Side-chain swaps in a nanobody against a YlxR domain-containing protein

The target, a Microbacterium YlxR domain-containing protein or one domain of it: MNPVRMCVGCRTRAPRSALLRVVAVEANVIPDERATMPGRGAWVHETHECVDAALRRRAFVRALRVSGPLDTQTIEKRLNGYGQKVNGSK

The starting nanobody: QVQLQESGGGLVQPGGSLRLSCAASGFTFSDYGHSWVRQAPGEGREWVSTIPPNGGRIYYADSVEGRFTIARDNVKNTLYLLMDSLKSDDTAVYYCARDYLDSSGDFKEYWGQGTQVTVSS

Predicted structure:
Amino acid sequence: MNPVRMCVGCRTRAPRSALLRVVAVEANVIPDERATMPGRGAWVHETHECVDAALRRRAFVRALRVSGPLDTQTIEKRLNGYGQKVNGSK
Amino acid sequence: QVQLQESGGGLVQPGGSLRLSCAASGFTFSDYGHSWVRQAPGEGREWVSTIPPNGGRIYYADSVEGRFTIARDNVKNTLYLLMDSLKSDDTAVYYCARDYLDSSGDFKEYWGQGTQVTVSS
Repeated sequence: MNPVRMCVGCRTRAPRSALLRVVAVEANVIPDERATMPGRGAWVHETHECVDAALRRRAFVRALRVSGPLDTQTIEKRLNGYGQKVNGSK
Repeated sequence: QVQLQESGGGLVQPGGSLRLSCAASGFTFSDYGHSWVRQAPGEGREWVSTIPPNGGRIYYADSVEGRFTIARDNVKNTLYLLMDSLKSDDTAVYYCARDYLDSSGDFKEYWGQGTQVTVSS
């Protein structure tokens, strides 16, 4: 059986293995690659399309149920891969 | 107002094929991702496949990958599931669903009535 979660970017269902879990830690959106960190999580495709859509709609704040703004630099840096080229295409 | 209506189920022998359809109305079909989910007698619902709104990655459950194909026709507002190489384990009621995450971060889904697929000799 394949566990599924909802991507907060594209708002569609995907296998948990295809999504990145994130959690709020001290007002930061922190990637949780092993999905082991405690607390409420949100799930997103690790793509520009889905992360950008989630940012535009403030989906992380809403899905993580936090009362204030979240710093998203960590997930943005991970997605952009400065000095890193994942497959070389998008 | 939102309506999803499945059809195309039936009785088929192992190794056979079926095509399920899901007619959608009451919303802008092309704006949403859609899923097939099935429920065998006495079991919980099992996710089968998902197709996103705009040609993104299509996903299949391990149990059906290579045998089932999900497709959509945004002009006809119809979702399809092409099932090949059917096995007795595929016997279930098949539902189509509209995937939706609302602005409050709550997951919402709308289901049709389901269509029965029975695989038996």

The site spans the target's strand residues Met6 and Arg11 to Pro15, helix residues including Arg57 and Arg62, and loop residues including His45 and Arg65. All structures and effects on binding here are computed, not measured. Numbering runs sequentially along each chain, without an antibody scheme. Every swap is made in the best nanobody so far, the incumbent.

Is the mutant with aspartate 99 to glutamine and leucine 101 to aspartate an improvement? No, it is predicted to be a large step backward. In the incumbent's CDR3, Asp99 forms a salt bridge with target Arg13, while Leu101 rests against target Met6, Val8 and Arg11. The mutant cannot be placed reliably, and either lost charge pairing or lost hydrophobic contact could be responsible.

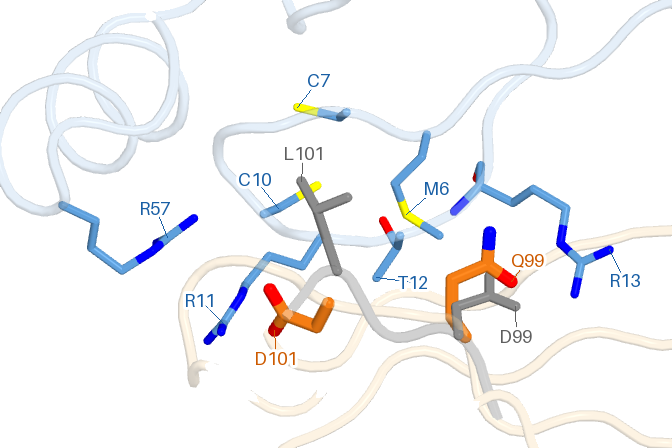
Aspartate 99 to glutamine and leucine 101 to aspartate, overlaid on the earlier pose, with old side chains gray, new ones orange and target residues, including Met6, Arg11 and Arg13, blue. Only one of the repeated predictions is pictured each time, with dashes for its possible hydrogen bonds; a bond that most other predictions lack is treated as absent in the text.

Do proline 52 to glutamate and serine 104 to aspartate damage binding? They don't; predicted binding improves, and this mutant becomes the incumbent. Glu52 in CDR2 only grazes the target, as proline did, and CDR3 position 104 keeps its backbone hydrogen bond to target Arg65. Added negative charge may suit this arginine-rich surface, but neither swap can be credited alone.

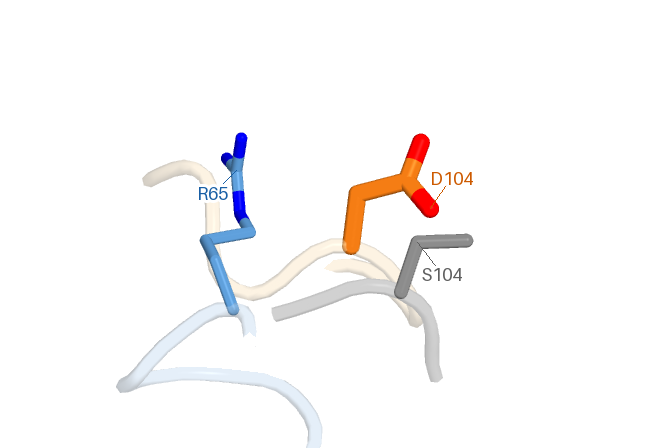
Serine 104 to aspartate, beside target Arg65.

Which direction does binding move with glutamate 109 to glutamine? Downward, by prediction. This CDR3 residue trades its salt bridge with target Arg13 for a hydrogen bond and packing, and binder Ser35 loses its hold on that arginine. Since glutamine is similar in size, the missing charge probably matters.

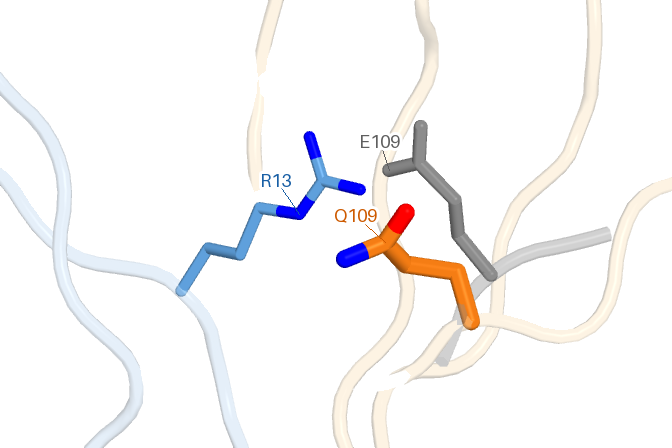
Glutamate 109 to glutamine, beside target Arg13.

What happens to binding with arginine 57 to isoleucine and aspartate 99 to glutamate? It is expected to fall sharply. The binder's Arg57, in CDR2, lies against target His45, while Asp99 holds both the side chain and backbone of target Arg13. No dependable complex emerges, and this pairing cannot separate the two effects.

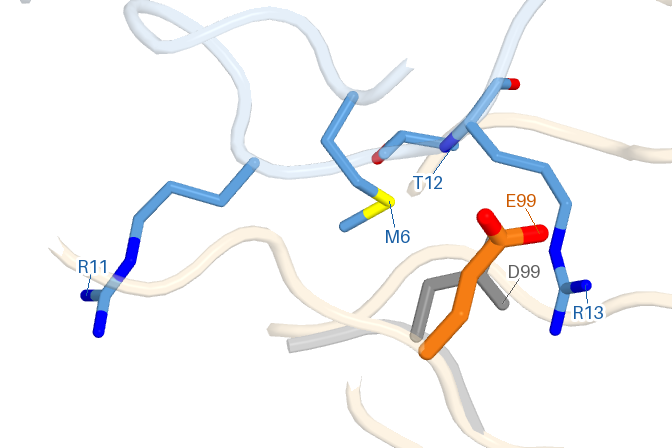
Aspartate 99 to glutamate, overlaid on the earlier pose near target Met6, Thr12 and Arg13.

Does combining aspartate 106 to glutamine with glutamate 109 to glycine improve on the incumbent? No, modelled binding is far worse. The swaps remove CDR3 salt bridges to target Arg65 and Arg13, respectively, and leave the binding geometry uncertain. Glycine may also loosen the loop.

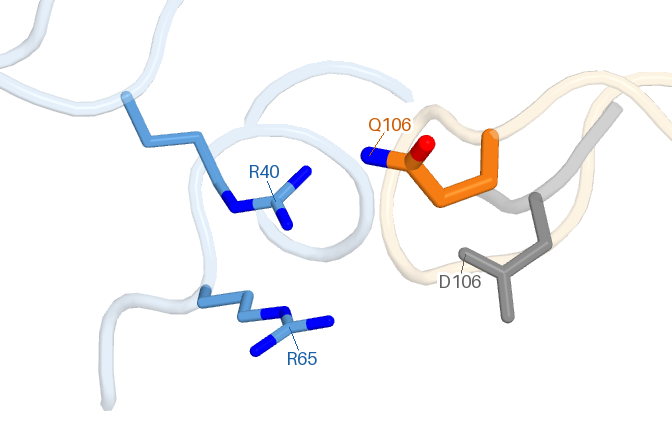
Aspartate 106 to glutamine, with target Arg40 and Arg65.

Do isoleucine 51 to leucine and serine 103 to aspartate harm binding? They don't; computed binding improves, and both are carried forward. Ser103 in CDR3 only brushes target Arg62, whereas Asp103 forms salt bridges with target Arg11 and Arg62. Binder Leu101 also gains a backbone-to-backbone hydrogen bond with Arg11. CDR2 position 51 goes from grazing target Thr12 to no lasting contact, so the aspartate is the likelier cause, though it is not tested alone.

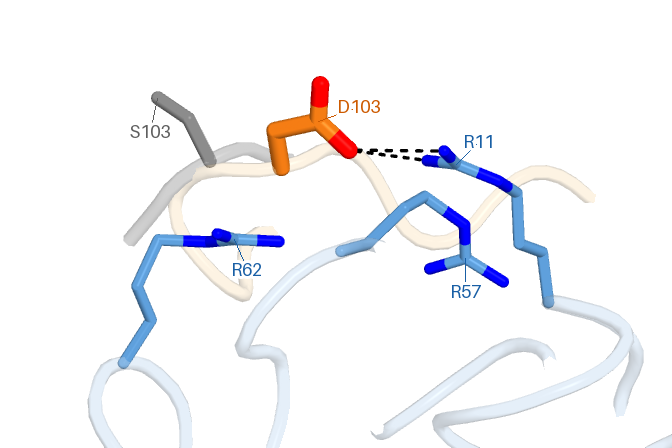
Serine 103 to aspartate, among target Arg11, Arg57 and Arg62.

Which way does binding move with glutamate 52 to asparagine and leucine 101 to tryptophan? Steeply downward, in the model. The incumbent's Glu52 now touches target Thr12 and hydrogen-bonds to target His45. Asparagine removes its charge, and tryptophan may be too bulky for leucine's place beside target Met6 and Val8, although there is no trustworthy structure to confirm this.

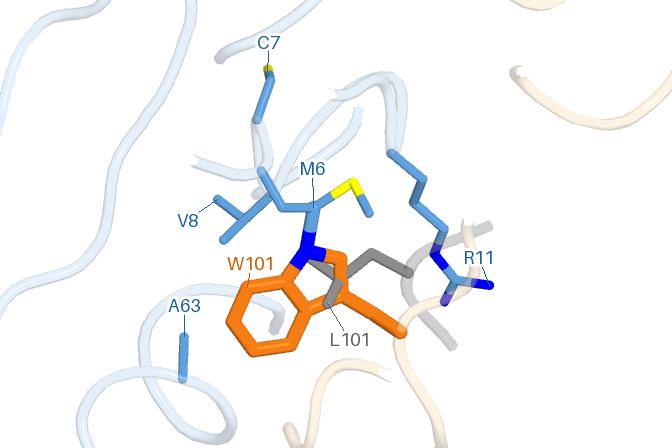
Leucine 101 to tryptophan, near target Met6, Val8 and Arg11.

What becomes of binding with arginine 57 to isoleucine and aspartate 103 to glutamate? It is predicted to drop heavily, with no clear docking position. Isoleucine cannot replace binder Arg57's hydrogen bond to target His45, and the longer glutamate may fit poorly between target Arg11 and Arg62. Either could explain the loss.

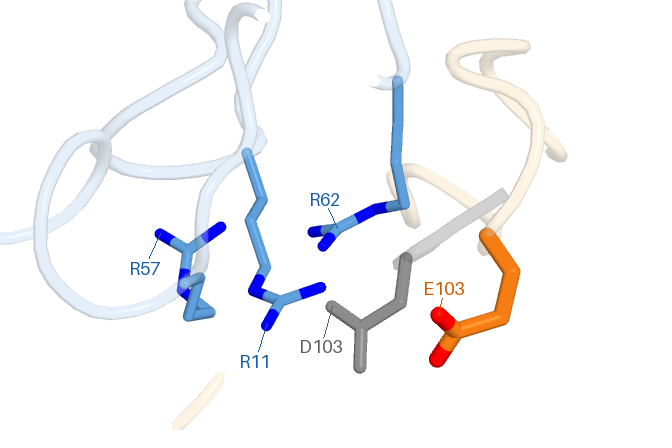
Aspartate 103 to glutamate, overlaid on the earlier pose near target Arg11, Arg57 and Arg62.

Is phenylalanine 107 to proline an improvement? Yes, a large predicted improvement, making this the new incumbent. Phe107 in CDR3 lies against target Met6 and Arg13, and proline keeps only the Met6 contact. Elsewhere, binder Glu46, Asp99 and Asp103 gain packing with target Met1, Met6 and Arg57, respectively. Proline restricts the backbone and may steady a favorable loop shape, or removing the large ring may let its neighbors settle closer.

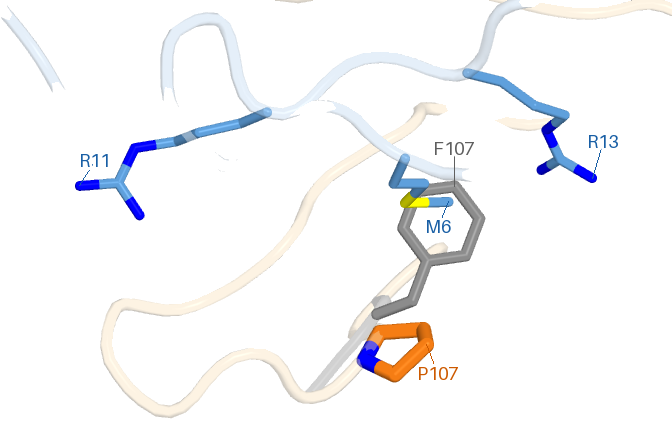
Phenylalanine 107 to proline, with target Met6, Arg11 and Arg13.

Do serine 35 to threonine and tyrosine 59 to phenylalanine damage binding? They do; modelled binding suffers badly, and no convincing complex forms. Ser35 in CDR1 hydrogen-bonds to target Arg13, and Tyr59 in CDR2 to target His45. Threonine's extra methyl group may crowd the first bond, while phenylalanine lacks the hydroxyl for the second.

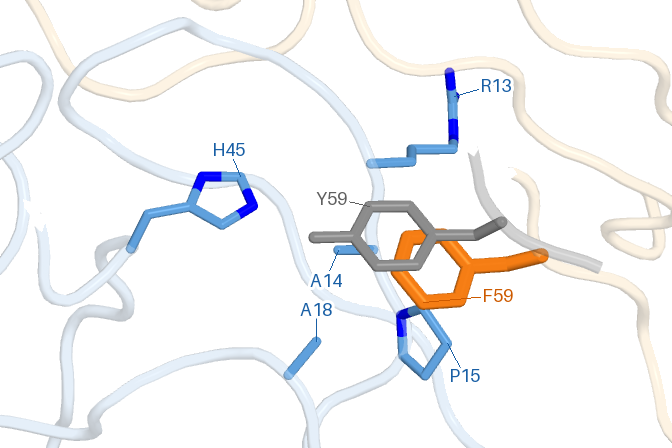
Tyrosine 59 to phenylalanine, near target Pro15, Ala18 and His45.

Where does binding go with glutamate 52 to histidine and leucine 101 to aspartate? Far downward, by prediction. Histidine replaces an acid resting on target Thr12, and aspartate puts a charge where leucine meets the nonpolar target residues Met6 and Val8. That mismatch is a plausible cause, but the mutant's contacts are unresolved.

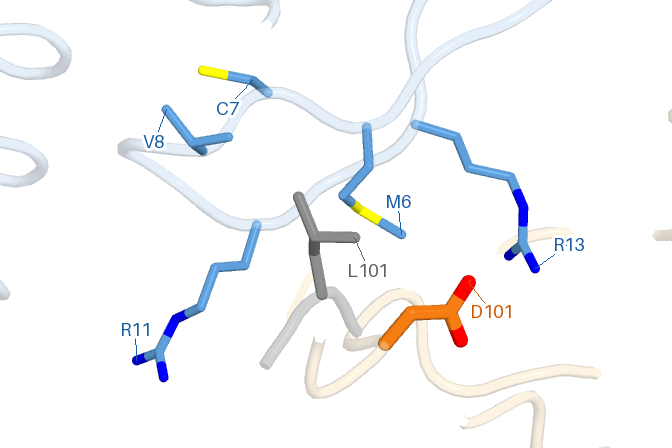
Leucine 101 to aspartate, near target Met6, Val8 and Arg11.

What happens with tyrosine 59 to isoleucine and glutamate 109 to arginine? Binding is expected to weaken greatly, and the nanobody's placement becomes unreliable. Isoleucine gives up the ring that covers target Ala14, Pro15 and Ala18. Glu109 now only skims target Met6 and Arg13, but a positive charge there could repel that arginine.

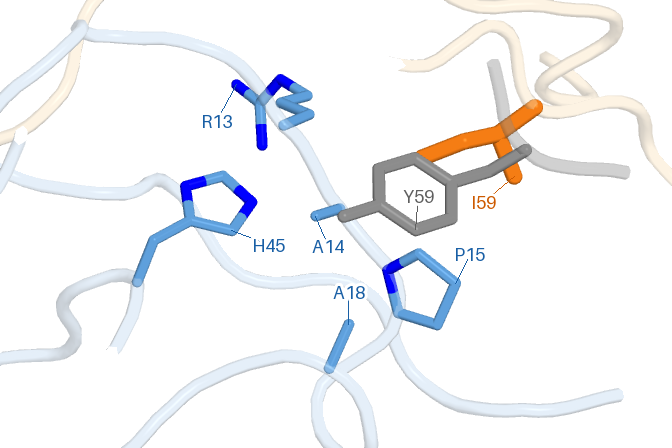
Tyrosine 59 to isoleucine, near target Ala14, Pro15 and Ala18.

Does leucine 101 to glutamate improve on the incumbent? No, it is a major computed setback. Glu101 still touches target Met6 and Arg11 and even gains salt bridges with target Arg57 and Arg62. However, it loses target Val8 and the backbone hydrogen bonds to Arg11, from which binder Tyr100 also detaches. The new charge pairs apparently cannot replace leucine's fit.

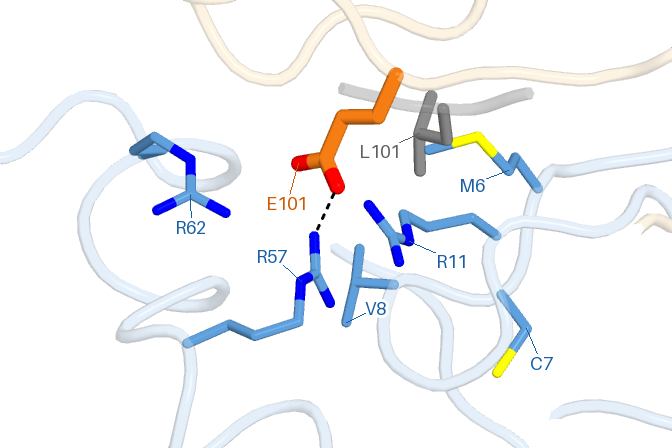
Leucine 101 to glutamate, with target Met6, Val8, Arg11, Arg57 and Arg62.

Do tyrosine 100 to glutamine and glycine 105 to methionine hurt binding? They do; predicted binding suffers severely. In CDR3, Tyr100 leans on and hydrogen-bonds to target Arg11, while Gly105 lightly touches target Ala63 and Arg65. Without a credible mutant structure, losing the ring and crowding the loop both remain possible causes.

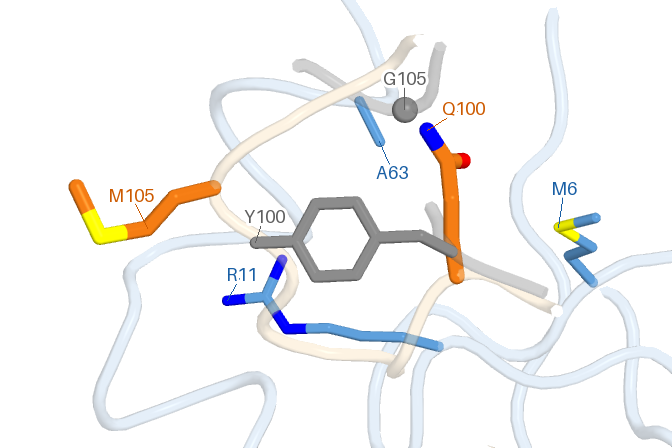
Tyrosine 100 to glutamine and glycine 105 to methionine, overlaid on the earlier pose near target Met6, Arg11 and Ala63.

Which direction does binding move with aspartate 99 to glutamate alone? Sharply downward in the model, which finds no reliable fit. Asp99 nestles against target Met6, Thr12 and Arg13, bonding to that arginine's backbone and side chain. Glutamate keeps the charge but adds a methylene group, suggesting that exact reach matters.

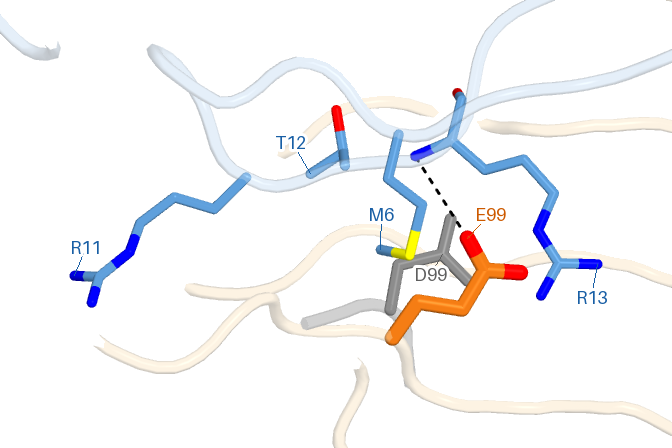
Aspartate 99 to glutamate, with target Met6, Thr12 and Arg13.

What happens to binding with tyrosine 59 to valine? It is expected to go down. Tyrosine covers target Ala14, Pro15 and Ala18 and hydrogen-bonds to target His45, whereas valine makes no consistent contact. It is probably too short to reach this patch.

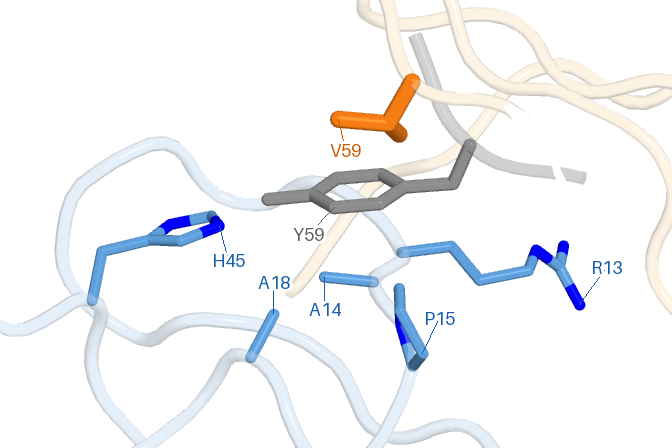
Tyrosine 59 to valine, near target Ala14, Pro15, Ala18 and His45.

Is the mutant with glutamate 52 to histidine and aspartate 99 to tryptophan an improvement? No, it is predicted to bind far worse, with no well-defined complex. Tryptophan cannot supply Asp99's salt bridge to target Arg13 and may not fit its space. The change at position 52, beside target Thr12, could also contribute.

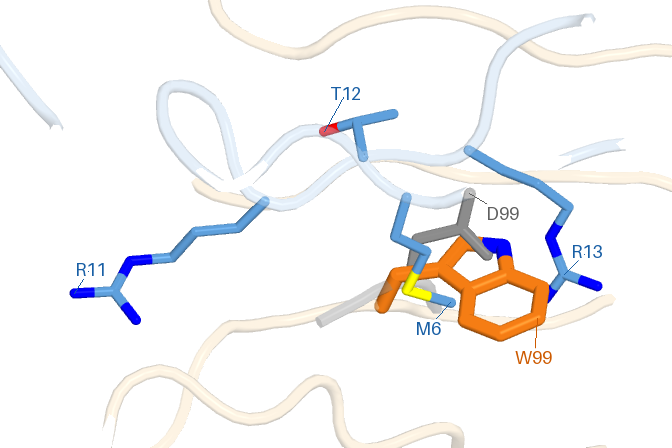
Aspartate 99 to tryptophan, overlaid on the earlier pose near target Met6, Thr12 and Arg13.

The best design overall carries Leu51, Glu52, Asp103, Asp104 and Pro107. Its interface is confidently modelled, and it is predicted to bind far better than the start.

Its sequence: QVQLQESGGGLVQPGGSLRLSCAASGFTFSDYGHSWVRQAPGEGREWVSTLEPNGGRIYYADSVEGRFTIARDNVKNTLYLLMDSLKSDDTAVYYCARDYLDDDGDPKEYWGQGTQVTVSS

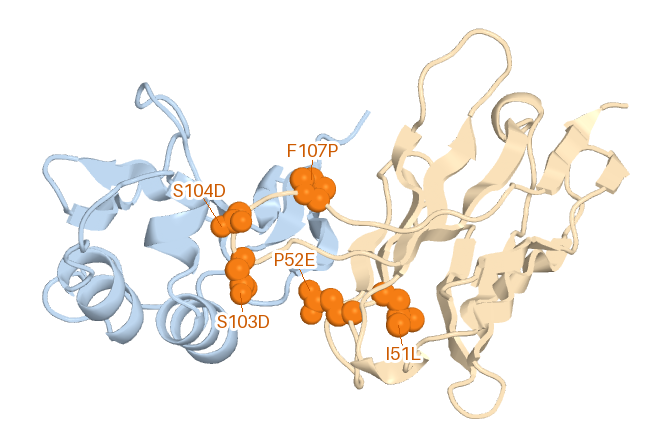
The final complex, with the target pale blue, the binder pale orange and side chains that differ from the start as orange spheres.

Against this target, the predictions favor an acidic CDR3 fitted closely to the arginines. Binder position 99 needs a short aspartate at target Arg13, where even glutamate fares badly. Asp103 pairs with target Arg11 and Arg57 in the final model, Asp104 with target Arg62, and Asp106 with target Arg65, though none of these three is tested alone. Glutamate is preferred to glutamine at binder position 109.

The predictions also favor a medium-sized hydrophobic leucine at binder position 101 against target Met6 and Val8, proline at 107 beside target Met6, and tyrosine at 59 reaching target Pro15 and His45. Binder Ser35, Glu52, Arg57, Tyr100 and Gly105 look worth keeping, on the weaker evidence of paired swaps. The changes to avoid are lengthening the side chain at 99, shrinking the one at 59, removing acids that face arginines, and putting an acid at 101, even one that gains salt bridges.